A helical minibinder against a DUF3795 protein

The starting design is a helical minibinder of 91 residues that lays its second helix against a DUF3795 domain-containing protein from Chloroflexota. All structures and binding effects here come from computation rather than experiment.

Target: MEFFMDFILHAYCGLYCGACPILLQTKSGTSTEQCYGCKSEQTVGYCTSCGIKRCTTQKGYEFCIECPDLNTCGQMMKFVKDTNWVNQHGVLRNMEMIRCDGLSNWLKSQDNRWRCKSCDTSHSWWDETCPQCGQTVASCKEVGI

Starting design: SSLAIVEQLQRMMQEKRENSGVEDAYENFGQMEQFVLHPHKHFTLEEQAELKAIYDAVAANHETLTEEDVDGYYDQAFAAIERIRQRVAAQ

The predicted pose of the binder on its target:
Amino acid sequence: MEFFMDFILHAYCGLYCGACPILLQTKSGTSTEQCYGCKSEQTVGYCTSCGIKRCTTQKGYEFCIECPDLNTCGQMMKFVKDTNWVNQHGVLRNMEMIRCDGLSNWLKSQDNRWRCKSCDTSHSWWDETCPQCGQTVASCKEVGI
Amino acid sequence: SSLAIVEQLQRMMQEKRENSGVEDAYENFGQMEQFVLHPHKHFTLEEQAELKAIYDAVAANHETLTEEDVDGYYDQAFAAIERIRQRVAAQ
């Protein structure tokens, strides 16, 4: 099935959208709602209503790490500490890696992180077993987050 | 298990209701929708559609929501989530 826009796998906040279950379902044609990434023209749910995206776009930044007020940003601190969304806990480190290593290198590293070592299938933040072959994979957290 | 997932959704929405104001509703119901779209298939298509309809109404009206509106949307969401929990618990 062909595709009306490109996926964008990096987010303003430092999340890697390539491990988002909704984006992966969009790529496989199995989603009821389609998301092409936080910076794309087609998003769903929280990514449509996200205050961090709104703030960074208003300020003209590609990432929150460009903001001089990041160290005191209450919105980012709430985001990284949200116990319901543990996939968000590493976004500050991700943005440091993007700044230090460059976006292209970080994207390659993230692509490798979220692949099954046995069959090379991409898997989501939440997968504990590969969706293709069933082998154990490293999730961002335990079941249900 | 499906029951654990639905109870997690219930707890998350309760925490959001207790710790947020009207200005947070758009984002909070966006998190509800995000949760339901996860790939574990814990929700029937009808259940997904009901929760999506609540989110869509919040999204369409987010700039003009009152406290009464938001309380109503939470009541609808909790009623729907509890019905889902009861279905899953009966399995």

The binder's Glu27, Gly30, Gln31 and Gln34 gather around target Tyr46, while both glutamines, Phe35 and His38 meet target Trp85. The first helix reaches target Asp82, Asn84 and Trp85, and the third reaches target Glu33 and Gly45.

The first variant changes Met12 to Phe and Tyr26 to His. The methionine rests against target Asn84 and Trp85, and the tyrosine lies on target Ser49, hydrogen-bonding to it through its backbone. The modelled interface deteriorates sharply, leaving no reliable pose from which to read a cause.

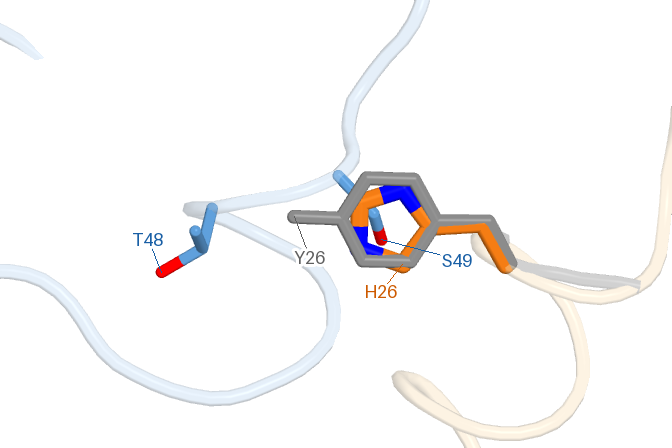
Tyr26 to His, overlaid on the earlier pose near target Thr48 and Ser49, with the old side chain gray, the new one orange and target residues blue. Here and below, any dashes link polar atoms that lie close in one sampled model; the text follows the consensus of the predictions, so the two can differ.

Next come Gln34 to Asn and Lys52 to Glu. Gln34 hydrogen-bonds to the backbone of target Tyr46, and Lys52 forms a salt bridge with target Glu33. The pair is predicted to weaken binding greatly. Asn34 still touches target Tyr46 and Trp85 but seems too short for the hydrogen bond, while Glu52 puts like charges together.

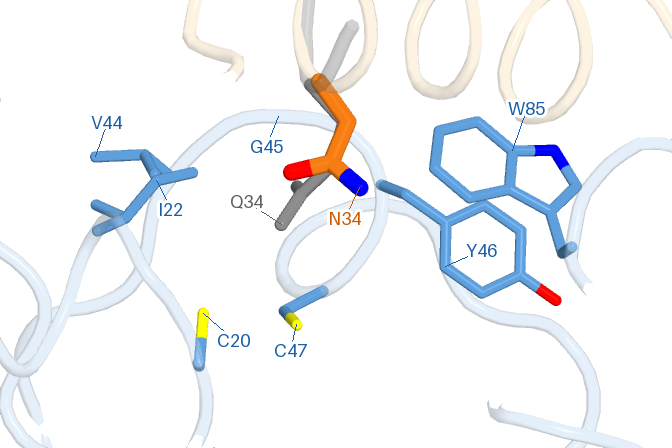
Gln34 to Asn, with target Gly45, Tyr46 and Trp85.

Ile5 to Asn, at a position without lasting target contact, accompanies Tyr26 to Ser, which removes the ring lying on target Ser49. Predicted binding is much weaker. Ser26 only grazes that residue, and binder Gln34 loses its hydrogen bond. Lost aromatic packing may matter, as may asparagine's poor fit to helices.

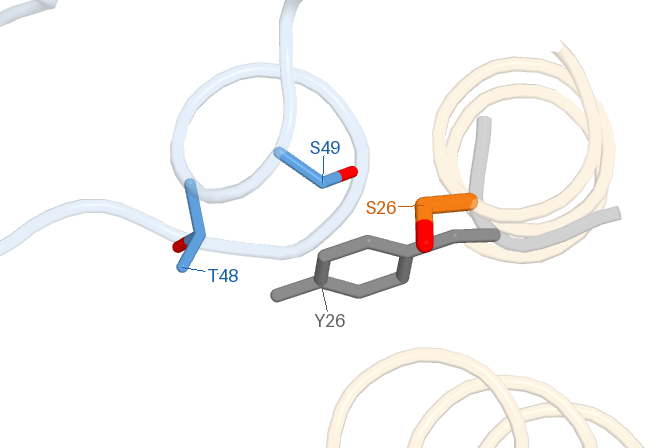
Tyr26 to Ser beside target Thr48 and Ser49.

Ser20 to Lys alters a loop residue with no steady target partner, and His38 to Glu replaces a ring touching target Pro21 and Trp85. The modelled interface improves, making this the current lead. Glu38 lies against target Pro21 and Ile22 and hydrogen-bonds to Tyr46. Binder Asp24 gains a salt bridge to target Lys78, although binder Gly30 loses its backbone bond. Lys20 makes no steady contact, so Glu38 looks the likelier contributor, but the two are not separated.

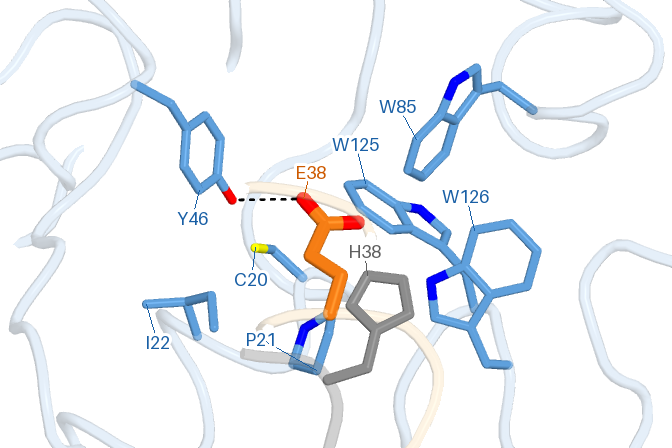
His38 to Glu among target Pro21, Ile22, Tyr46 and Trp85.

On this lead, Leu37 to Met and Pro39 to Phe replace residues touching target Tyr46 and Trp126, respectively. Together they are predicted to weaken binding. Met37 meets target Ile22 and Val44, and Phe39 stays on Trp126. Some hydrogen bonds return elsewhere, perhaps too little to offset binder Asp24 and Tyr26 losing target Lys78 and Thr48.

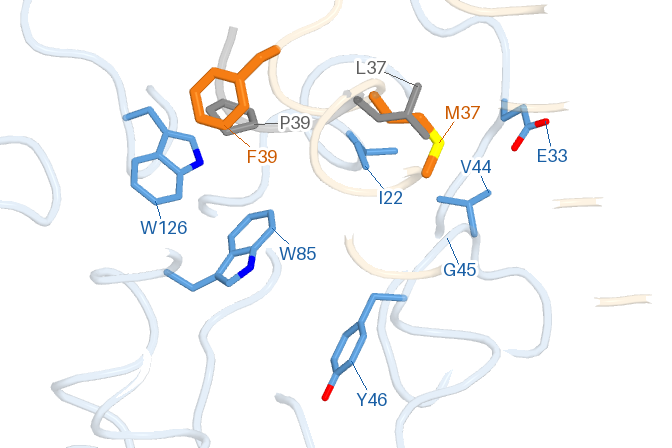
Leu37 to Met and Pro39 to Phe, with target Ile22, Val44, Tyr46 and Trp126.

Another variant combines Glu27 to Gln with Gln31 to Asn. In the current lead, Glu27 only brushes target Ser49 and Lys78, while Gln31 hydrogen-bonds to target Trp85. The modelled interface deteriorates severely, and the binder cannot be placed with confidence. Either the lost charge or the shorter reach could be responsible.

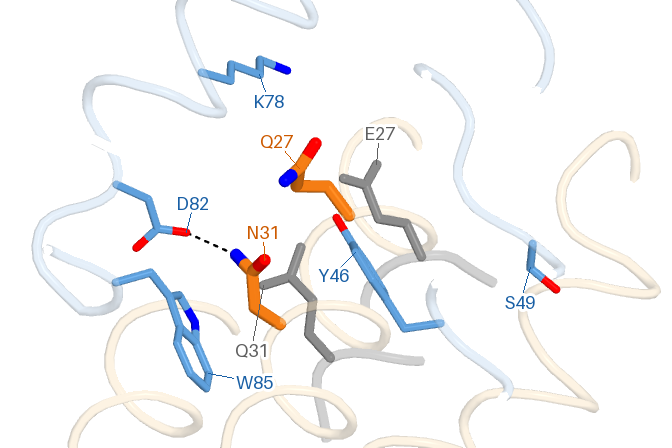
Gln31 to Asn and Glu27 to Gln near target Ser49, Lys78 and Trp85.

Glu27 to Ile revisits that lightly engaged position, together with Tyr55 to Thr. Tyr55 covers target Gly45 and Tyr46 and hydrogen-bonds to target Thr48 and the Gly45 backbone. Predicted binding falls steeply, with no dependable pose. Both new residues are beta-branched, which helices tend to disfavor, and threonine probably cannot span the tyrosine's contacts.

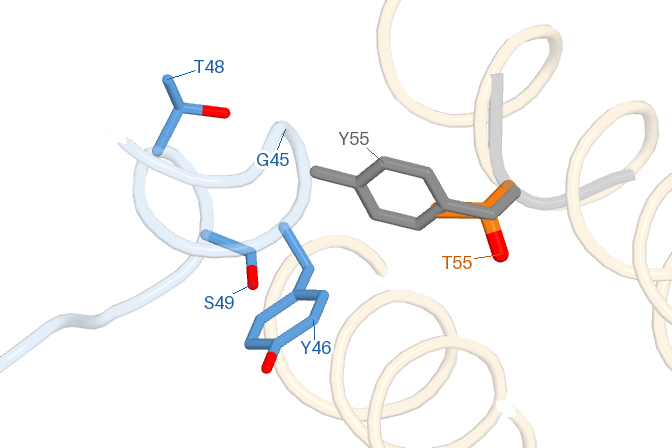
Tyr55 to Thr, overlaid on the earlier pose by target Gly45, Tyr46 and Thr48.

The binder's own Glu33 touches target Tyr46 and sits near the like-charged target Glu33, while binder Pro39 rests on target Trp126. With Glu33 to Asp and Pro39 to Gly, the modelled interface improves, and this becomes the current lead. Asp33 hydrogen-bonds to the backbone of target Gly45, Gly39 makes no steady contact, and binder Glu27 and Gly30 re-engage target Tyr46. The shorter acid may ease repulsion, though glycine could also help the helix settle.

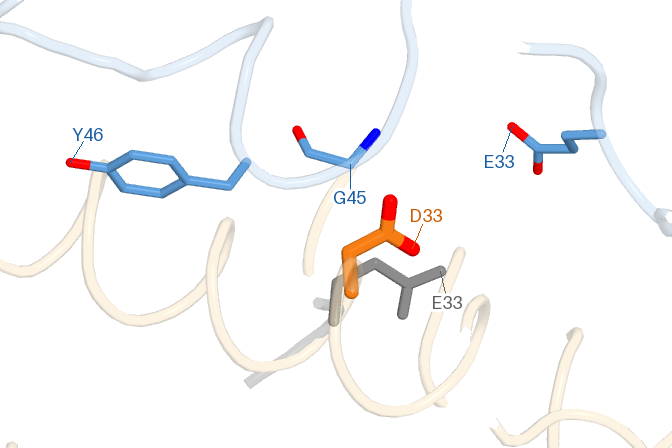
Binder Glu33 to Asp beside target Glu33, Gly45 and Tyr46.

Gln34 to Thr and Lys52 to Ser then replace the amide bonded to the target Tyr46 backbone and the charge paired with target Glu33. A large loss of binding is predicted. No trustworthy pose emerges, but both side chains are plausibly too short to keep those links.

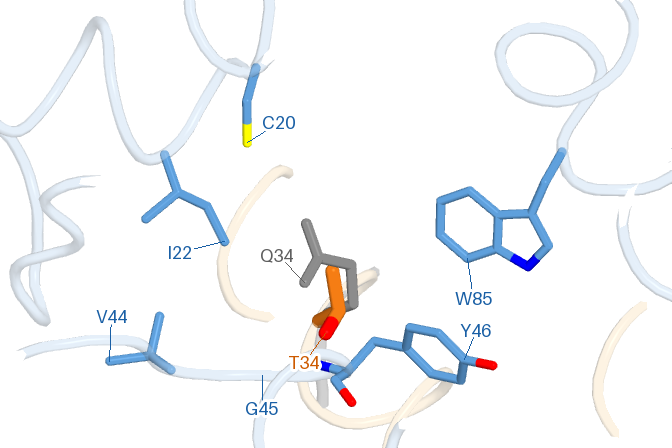
Gln34 to Thr, overlaid on the earlier pose near target Tyr46 and Trp85.

The following variant carries Glu38 to Gln and Gln48 to Arg. Glu38 now touches target Pro21 and Ile22 and hydrogen-bonds to Trp126 and, through its backbone, Gln25; binder Gln48 skims target Thr32. The modelled interface deteriorates. Gln38 keeps all but the Gln25 bond and Arg48 remains peripheral, yet binder Tyr26, Asp33 and His40 lose hydrogen bonds. The local contacts do not readily explain this.

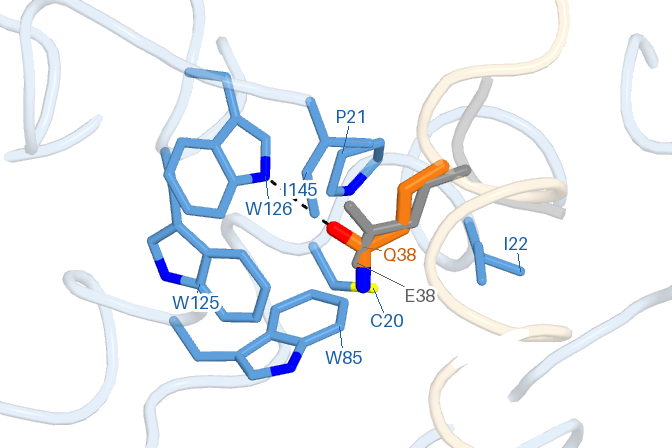
Glu38 to Gln among target Pro21, Ile22 and Trp126.

Glu38 to Lys reverses the charge at the same site, while His40 to Asp replaces a residue that lies on target Thr32 and bonds to the Thr30 backbone. This is predicted to weaken binding markedly. Lys38 leaves target Pro21 and Ile22 to lie against Trp85 and Trp126, and Asp40 hardly reaches target Gln25. Binder Asp24 also loses its salt bridge, suggesting a disturbance along the helix.

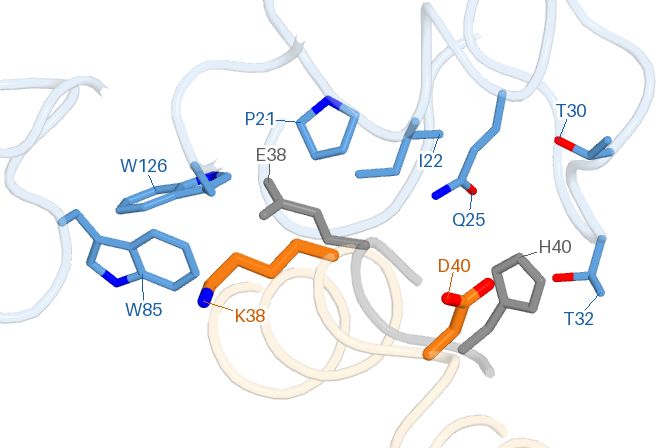
Glu38 to Lys and His40 to Asp, with target Gln25, Thr30, Trp85 and Trp126.

Gly30 to Tyr and Gln31 to Val change the middle of the interface, where Gly30 bonds backbone to backbone with target Tyr46 and Gln31 touches target Tyr46 and Trp85. The modelled interface deteriorates drastically, with no credible placement. A bulky ring probably blocks such a close approach, and valine may add to the damage.

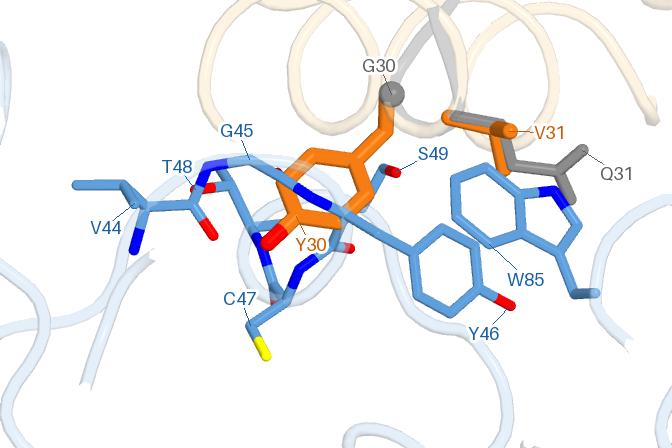
Gly30 to Tyr and Gln31 to Val, overlaid on the earlier pose by target Tyr46 and Trp85.

Lys16 to Asp reverses a charge paired with target Asp82, and Phe78 to Leu changes a fourth-helix residue without steady target contact. The combination is predicted to strengthen binding and becomes the current lead. Neither new residue holds the target, but binder Lys20 takes over the Asp82 salt bridge, binder Gln31 hydrogen-bonds to the same acid, and binder Tyr26 meets target Arg54. The benefit seems indirect, and it comes despite the loss of Gly30's backbone bond.

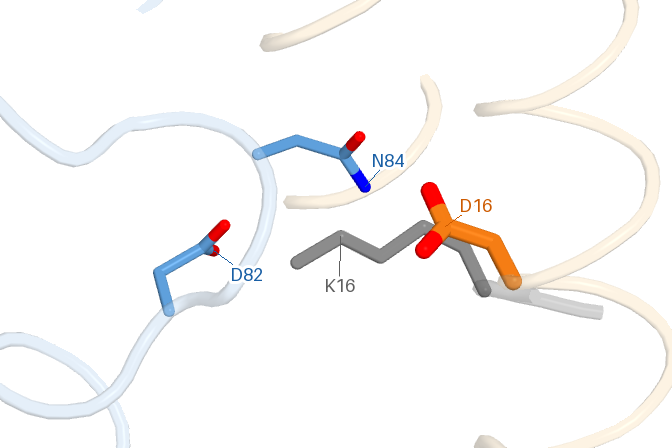
Lys16 to Asp near target Asp82 and Asn84.

Glu38 to Val and His40 to Gln next remove the side chains bonded to target Trp126 and the Thr30 backbone. Predicted binding weakens substantially. Val38 still touches target Pro21, Ile22 and Trp126, but without hydrogen bonds, and Gln40 bonds to target Gln25. The salt bridges from binder Lys20 and Asp24 also disappear, so nonpolar contact here may be insufficient to keep the binder seated.

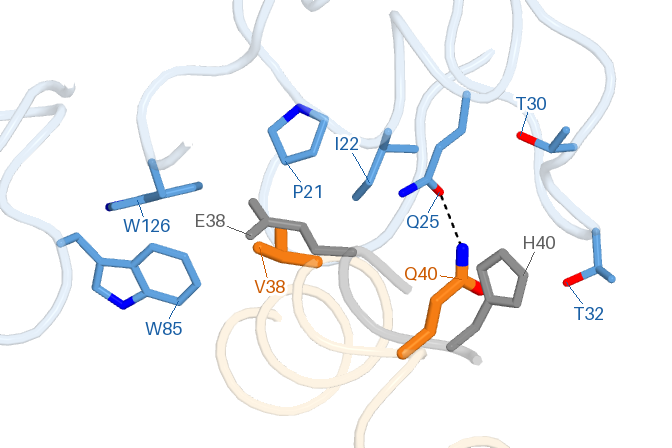
Glu38 to Val and His40 to Gln, with target Pro21, Ile22, Gln25 and Trp126.

Gly30 to Ala adds a methyl where the binder lightly touches target Gly45, Tyr46 and Ser49, and Leu37 to Ala trims a side chain nestled against target Ile22, Glu33 and Val44. The modelled interface deteriorates greatly. Ala30 meets target Tyr46, and Ala37 keeps only Ile22. Lost hydrophobic contact is a likely cause, with crowding at position 30 also possible.

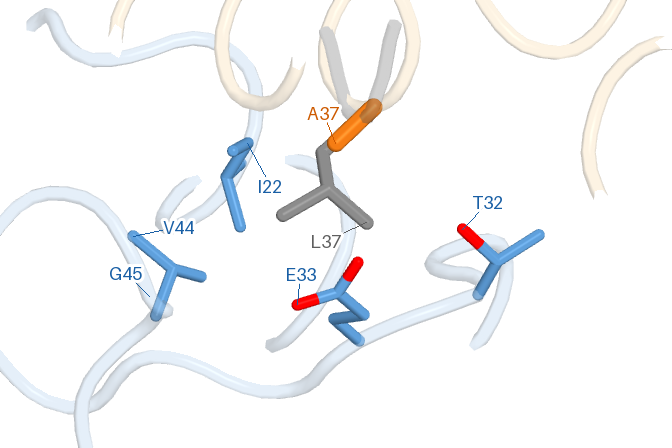
Leu37 to Ala beside target Ile22, Glu33 and Val44.

Phe35 to Tyr adds a hydroxyl to a ring resting on target Trp85, while Lys52 to Val removes the partner of target Glu33. Binding is predicted to be far weaker, and the pose is uncertain. Losing the salt bridge would fit the other variants at position 52, though the hydroxyl cannot be excluded.

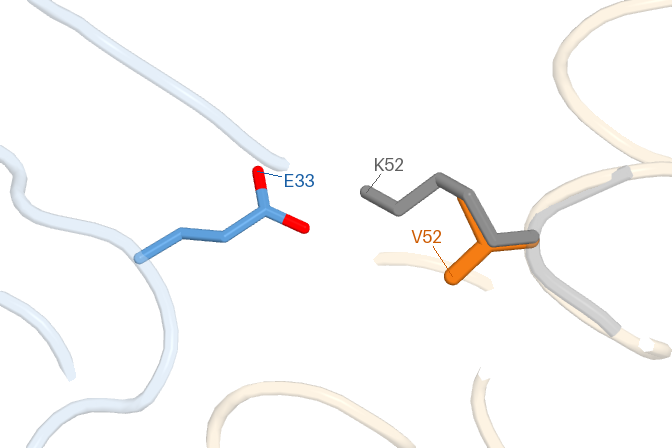
Lys52 to Val, overlaid on the earlier pose opposite target Glu33.

The best design therefore carries Lys16 to Asp, Ser20 to Lys, Glu33 to Asp, His38 to Glu, Pro39 to Gly and Phe78 to Leu. Its interface is confidently modelled and far better than that of the start.

Final design: SSLAIVEQLQRMMQEDRENKGVEDAYENFGQMDQFVLEGHKHFTLEEQAELKAIYDAVAANHETLTEEDVDGYYDQALAAIERIRQRVAAQ

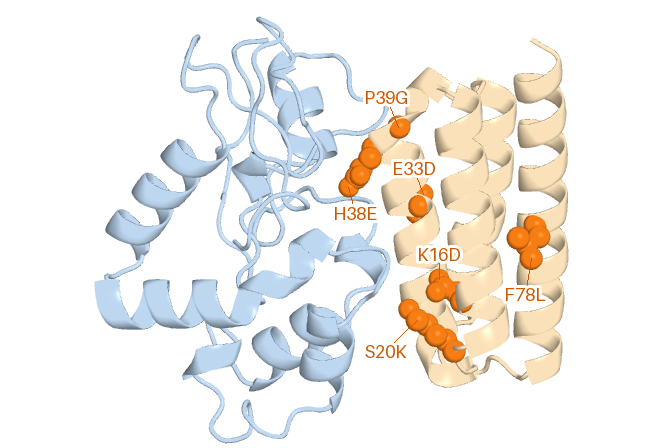
The final complex, with the target pale blue, the binder pale orange and side chains that differ from the start as orange spheres.

Mutations always come in pairs here, so preferences at single positions remain inferences. The predictions favor a second helix that presents Gln31 and Gln34 to target Tyr46 and Trp85, flanked by Glu27 and Phe35, with glycine leaving room at position 30. Toward one end, they favor a full-sized hydrophobic Leu37 against target Ile22 and Val44, an acidic Glu38 bonding to target Trp126, and His40 by target Thr30 and Thr32. Around target Thr48 and Ser49, binder Tyr26 and Tyr55 supply both aromatic surface and hydrogen bonds.

Around this core, the predictions favor complementary charges, with binder Lys20, Asp24 and Lys52 facing target Asp82, Lys78 and Glu33, respectively, and the shorter acid at binder position 33. They disfavor shortening the central glutamines, enlarging Gly30, trimming Leu37 or the tyrosines, and removing or reversing the charge at binder positions 38 and 52.